User: Which surface does the binder cover on this HEPN domain-containing protein from Thermoprotei?

Target sequence: MSLEEYVLELASKDLDPQERARESIQVARDLLEQAREELEKGDVRQVAEKAWSAAALAVKAYAWWREGKRLVSHGDLWTYKRRMEAEIGEWVYNTWAIAHSIYTCFYEGWCSREDVEKALKEVEKLVDEVESRIKLQSSGRQYGENKLKP

Starting minibinder: SEEAARFVREFEEAVRRMLERAGLPPDALDLDTATEEEAKAAFREMIREMFGDSSPERLDKYAAGLAKFMLEYRRAKAALQ

Reply: It covers a mostly helical face, where a hydrophobic strip of target L3, Y6, V7 and L10 lies beside acidic E4, E23 and D30. All structures and binding effects here are computed predictions, not experimental findings.

Binder F11, A14, M18, M50, F51, L66 and F69 rest on the strip, while binder R21, R58 and Y62 meet the acids.

User: Call the best design so far the parent. Is the binder replacement G52S predicted to bind worse than the parent?

Reply: No, they're comparable, so the parent stays. Neither residue at this loop position holds a target contact. Elsewhere, binder D53 comes near the like-charged target E33, and binder R58 loses its salt bridge to target D30.

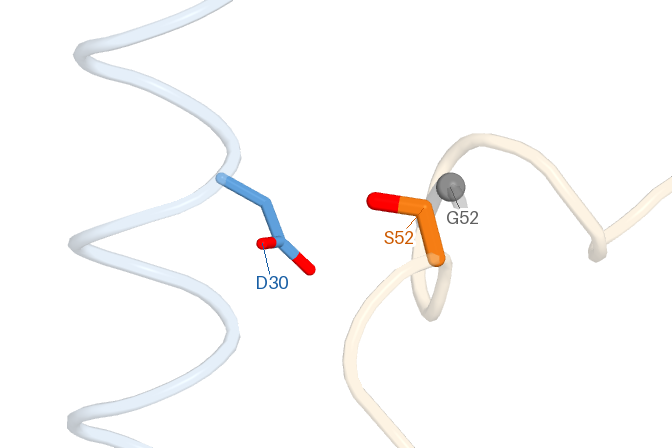
G52S with target D30, showing the old side chain in gray, the new in orange and the target in blue. These views use one predicted model apiece and draw its polar contacts as dashes; only those that persist from model to model count as bonds in the text.

User: Quick check on A14G/F51V/R58E/F69L: gain, loss, or wash?

Reply: A large predicted loss. The candidate has no reliable pose, so any explanation is inference: three hydrophobic contacts shrink, and an acid replaces the arginine paired with target E23 and D30.

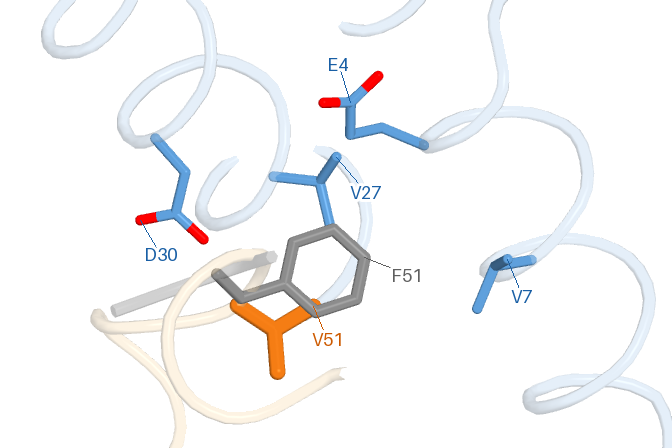
F51V laid onto the parent's pose, with target E4, V7, V27 and D30.

User: Tag R58H alone as better, worse, or a tie.

Reply: Far worse, by prediction, with no dependable placement. Binder R58, on helix 3, bridges to target E23 and D30 and lies against Q26. Histidine is shorter and mostly neutral, so it probably cannot serve this acidic patch.

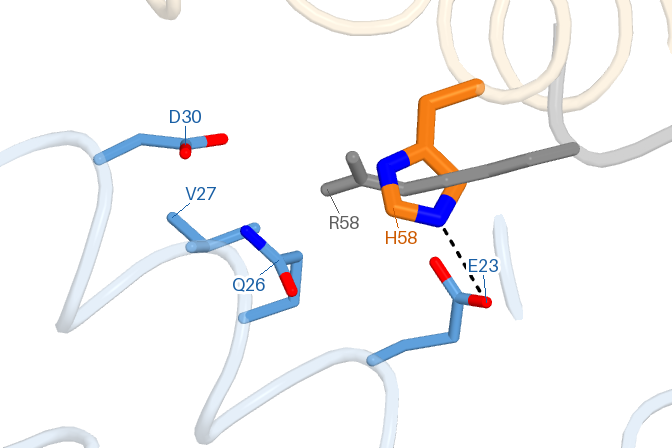
R58H with target E23, Q26, V27 and D30.

User: What is the expected outcome of E10D?

Reply: Probably unchanged binding. Binder E10 on helix 1 only grazes target Y6. Aspartate keeps the charge and sits against that ring, to no evident benefit.

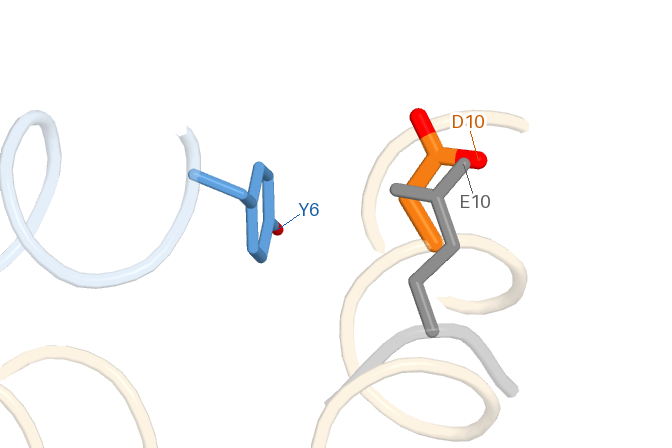
E10D with target Y6.

User: Does F11Y/M18W/M50F/F69W bind worse than the parent?

Reply: Yes, it is predicted to be much worse, and its pose is uncertain. The original residues cover target L3, V7 and L10. Bulkier aromatics may crowd that strip, though no single replacement can be blamed.

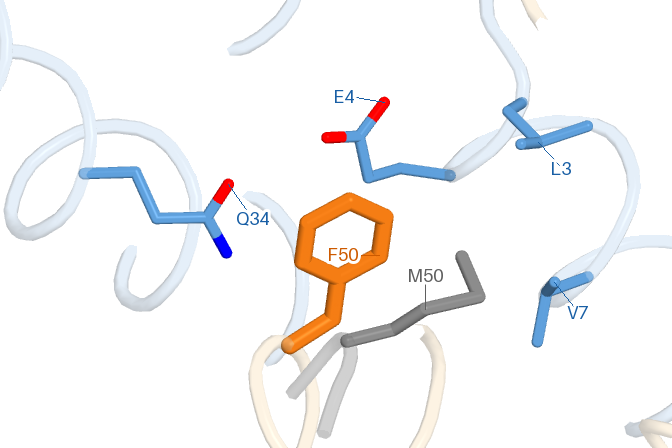
M50F with target L3, E4, V7 and Q34.

User: Is R17Q/S55P/R58S/Y62F a gain, a loss, or a wash?

Reply: A predicted loss, without a trustworthy pose. Serine lacks the charge of binder R58, and phenylalanine lacks the hydroxyl of binder Y62, so both polar links to target E23 presumably go.

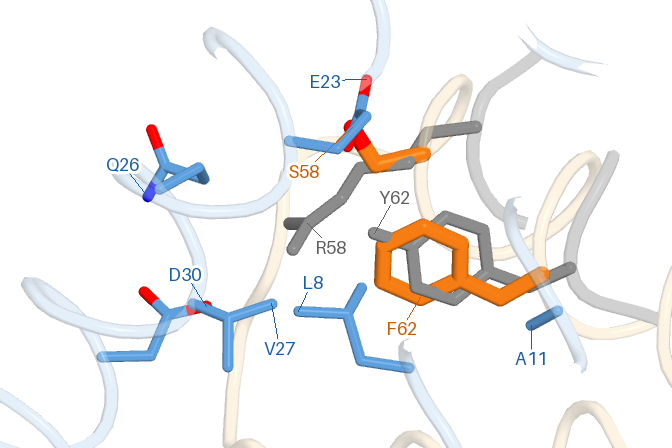
Y62F and R58S with target L8, A11, E23, Q26 and D30.

User: Better, worse, or a tie for E10Q/F11A/R21K/Y62A?

Reply: Far worse in the predictions, which settle on no clear placement. The alanines remove rings that cover target L10, L8 and A11, plausibly leaving hollows in the interface.

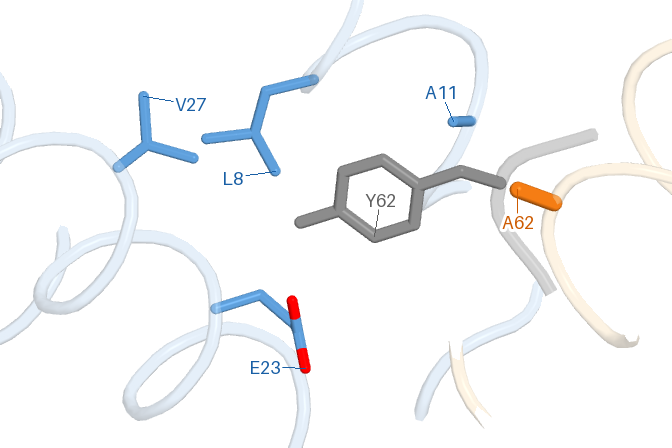
Y62A laid onto the parent's pose, with target L8, A11, E23 and V27.

User: What should I expect from F69Y?

Reply: About the same predicted binding. Either ring on helix 3 lies against target L10 and K13, so the hydroxyl seems tolerated, although binder L66 loses touch with target V7.

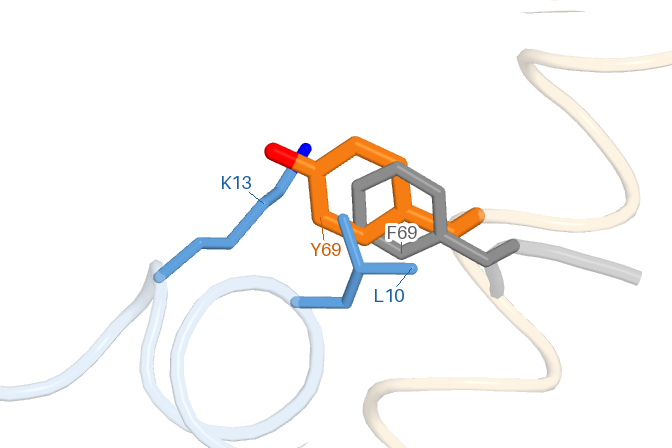
F69Y with target L10 and K13.

User: Is R17M/P56E/R58H/Y62W worse than the parent?

Reply: Yes, modelled binding is worse, and the pose is unresolved. It includes R58H, which is harmful alone. That obscures any effect of the others, including the larger ring near target L8 and A11.

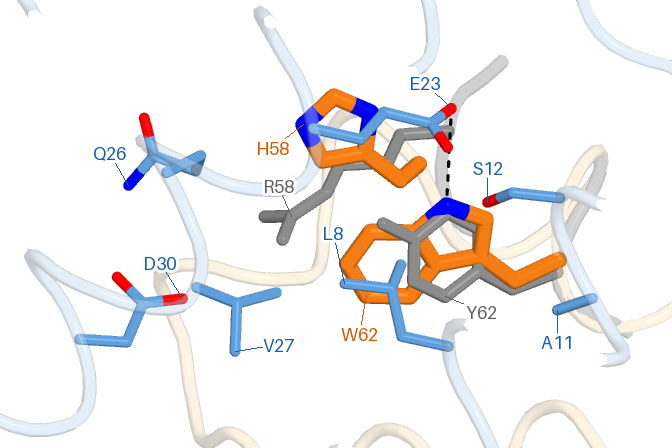
Y62W and R58H with target L8, A11, E23, Q26 and D30.

User: Gain, loss, or wash for R17Q/E57A/R58S/Y62H?

Reply: A heavy computed loss, with no credible pose. Removing the arginine that faces target E23 is again a likely contributor, and histidine may cover target L8 and A11 less well than tyrosine.

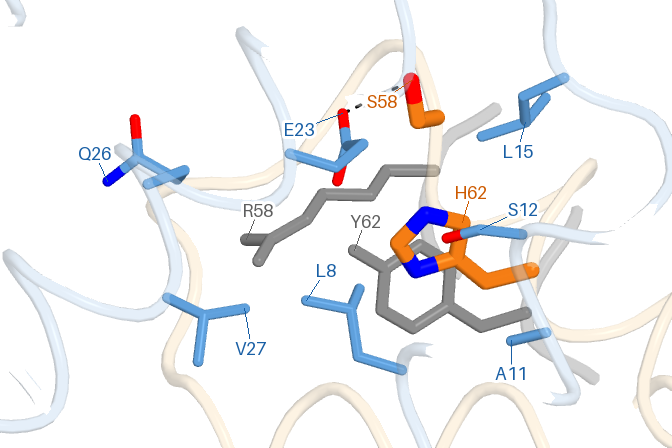
Y62H and R58S with target L8, A11, E23 and Q26.

User: How would you tag E10V/F11M/R58F/L66W?

Reply: Predicted far worse, with its placement in doubt. Phenylalanine cannot form the salt bridges of binder R58, and tryptophan may be too large where binder L66 meets target V7 and L10.

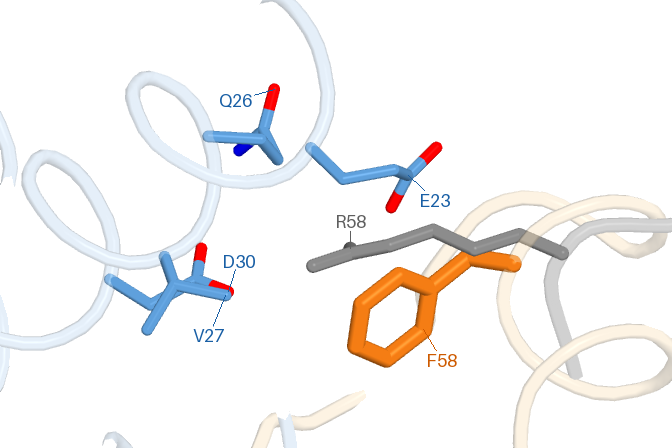
R58F laid onto the parent's pose, with target E23, Q26, V27 and D30.

User: What is the likely outcome of E10K/R17L/F51I/K61V?

Reply: Greatly diminished binding is expected, and no firm pose emerges. Binder F51 reaches from the loop to target E4, V7, V27 and D30. Branched isoleucine may fill that space poorly, but its effect isn't isolated.

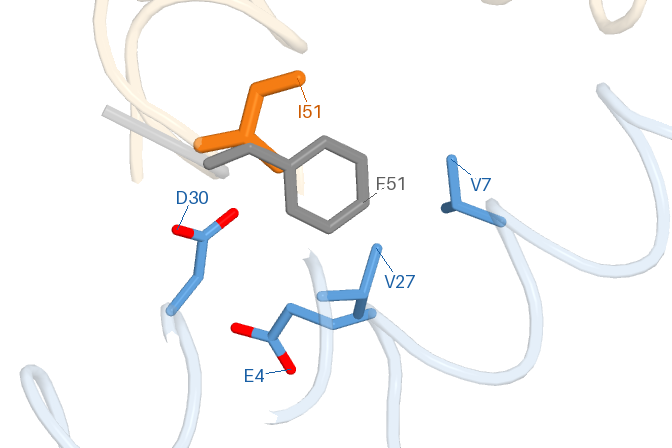
F51I with target E4, V7, V27 and D30.

User: Does Y62M fall below the parent?

Reply: No, they're predicted to be comparable. Binder Y62 contacts target L8, A11 and E23 and hydrogen-bonds to E23. Methionine keeps only the A11 contact, suggesting that the ring and its hydrogen bond are dispensable. The starting design remains the parent.

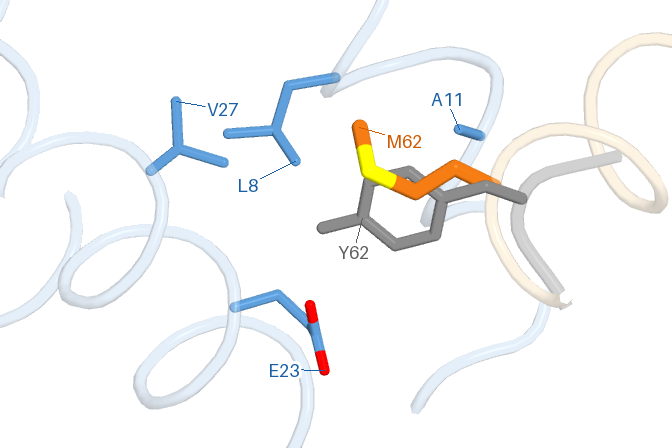
Y62M with target L8, A11, E23 and V27.

User: Quick check on R21F/M50K/F51R/F69I: gain, loss, or wash?

Reply: A steep predicted loss, leaving the binding mode unclear. Binder R21's salt bridge to target E4 is removed, and two charged side chains replace the hydrophobic cover over target V7, where burying them is probably costly.

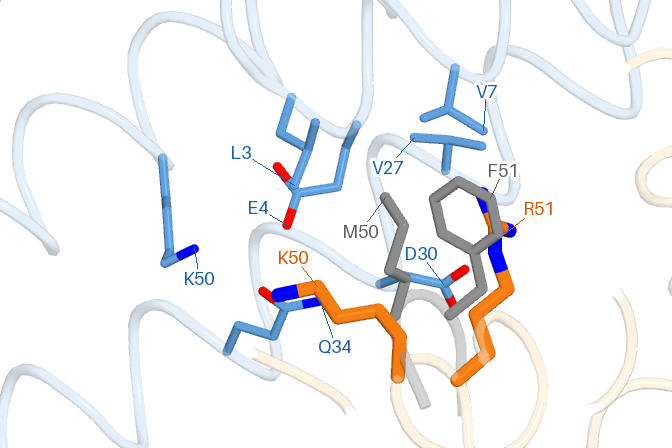
F51R and M50K laid onto the parent's pose, with target L3, E4, V7, V27 and D30.

User: Tag D53K: better, worse, or tie?

Reply: Far better by prediction, and it becomes the parent. Binder D53, in the loop, has no stable target contact. Lysine lies along target D30, E33, Q34 and E37 and forms a salt bridge with E37. A long, positive side chain probably suits this acidic stretch much better than a short, negative one.

The gain comes even though binder M18 and M50 lose contact with target V7, and binder R58 loses its bridge to target D30.

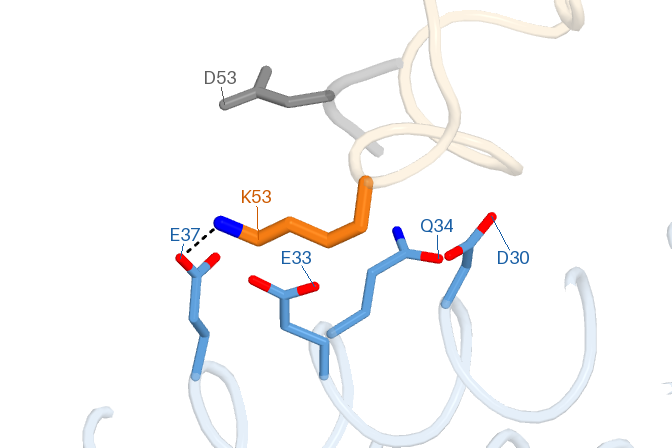
D53K with target D30, E33, Q34 and E37, the old binder laid onto the new pose.

User: What is expected from adding R17E/I47L/F51Y/F69M?

Reply: Improved binding is predicted, so these replacements join K53 in the parent. Binder Y51 keeps phenylalanine's packing against target E4, V7 and V27 and adds hydrogen bonds to the backbone of target E4 and L8. Binder L47 newly brushes target V7, while binder E17 still meets target L3 and binder M69 still meets target L10 and K13.

Binder M18 and M50 also regain target V7. The tyrosine hydroxyl is a plausible contributor, but the credit belongs to the set.

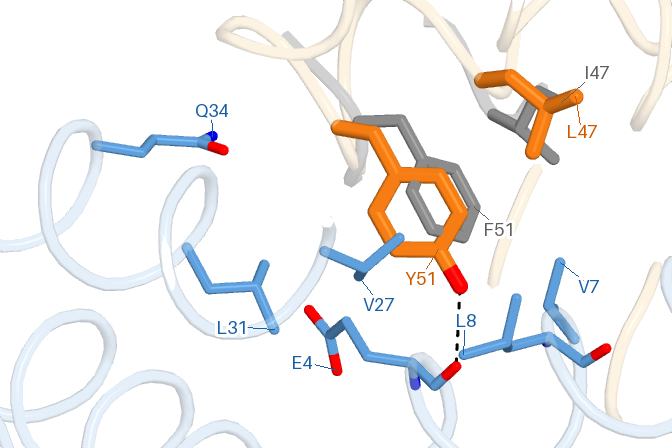
F51Y and I47L with target E4, V7, L8 and V27.

User: Is F7I worse than this parent?

Reply: Yes, far worse in predicted binding. Binder F7 on helix 1 only skims target Y6 and L10, and isoleucine holds neither, which hardly explains so large a drop. The ring may support its neighbors: binder F11 loses target L10, binder M18 loses target V7, and binder Y51 loses its hydrogen bond to target L8. A new salt bridge from binder E72 to target K13 does not compensate.

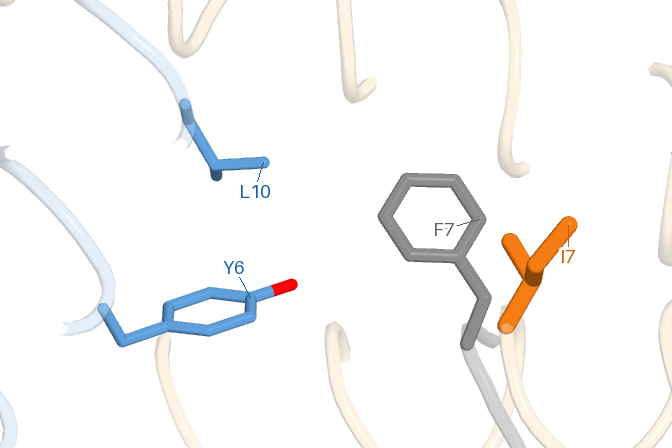
F7I with target Y6 and L10.

User: Is M18W a gain, a loss, or a wash?

Reply: A large modelled loss. Tryptophan on helix 1 touches target L3 and V7 as methionine does, but binder Y51 loses its bond to target L8 and binder L66 leaves target V7. The bulk probably shifts the surrounding fit, even though binder R58 regains its bridge to target D30.

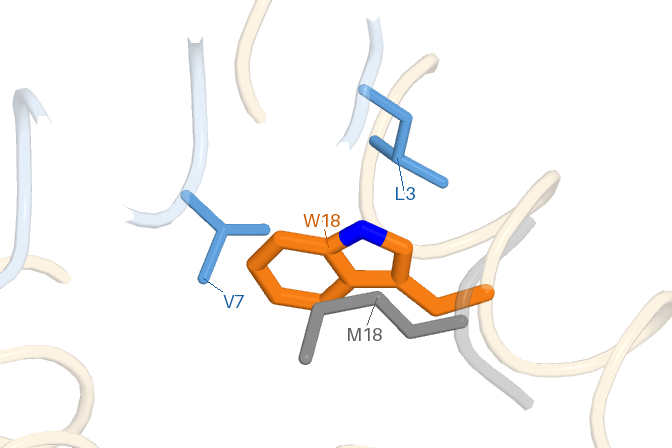
M18W with target L3 and V7.

User: Which tag fits F7V/R21H/G52N/K53N?

Reply: Far worse, as computed. Binder N53 hydrogen-bonds to target E37 but lacks lysine's salt bridge and broad packing. Binder H21 gives up the bridge to target E4, binder N52 loses glycine's backbone hydrogen bond to target Q34, and binder V7 makes no lasting contact. Binder M18, M50 and Y51 all slip off target V7. Any of these losses could contribute.

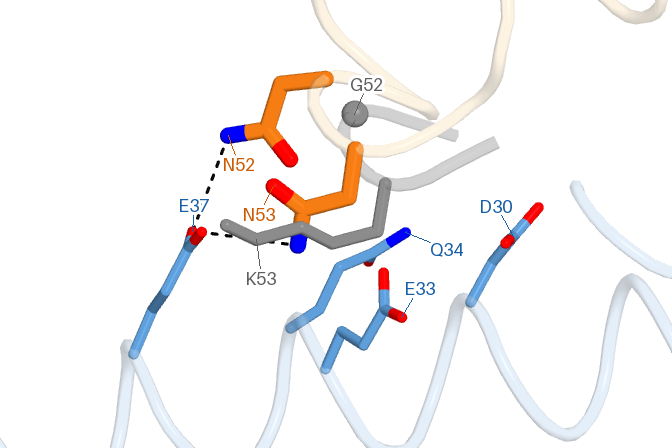
K53N and G52N with target D30, E33, Q34 and E37.

User: Which candidate is best overall?

Reply: The one carrying R17E/I47L/F51Y/D53K/F69M. It is predicted to bind far better than the start, with a confidently modelled interface.

Final sequence: SEEAARFVREFEEAVREMLERAGLPPDALDLDTATEEEAKAAFREMLREMYGKSSPERLDKYAAGLAKMMLEYRRAKAALQ

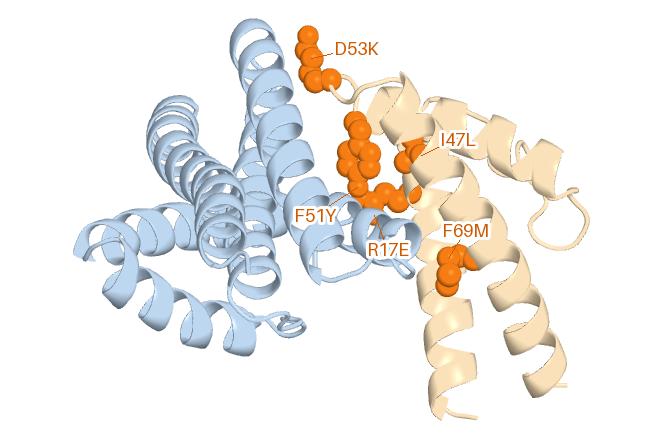
The whole final complex, with the target pale blue, the binder pale orange and side chains that differ from the start as orange spheres.

User: What does this target want from a binder?

Reply: The predictions favor long, positive side chains facing its acids: binder K53 at target E37, binder R58 at target E23 and binder R21 at target E4. Single replacements support the first two, while R21 changes only in combination.

Over the hydrophobic strip, they favor close packing from binder F11, M18, M50 and L66, with F7 apparently in support. Binder position 51 seems suited to an aromatic ring, and tyrosine there also reaches the target backbone. Other binder positions are more forgiving: 10 accepts aspartate, 62 accepts methionine, and 69 accepts tyrosine or, in combination, methionine.

They argue against removing the positive charge at binder 53 or 58, trading F7 for a smaller branched residue, or putting tryptophan at 18. Less directly, they also disfavor shrinking or enlarging several packing residues at once, or placing charges at binder 50 and 51.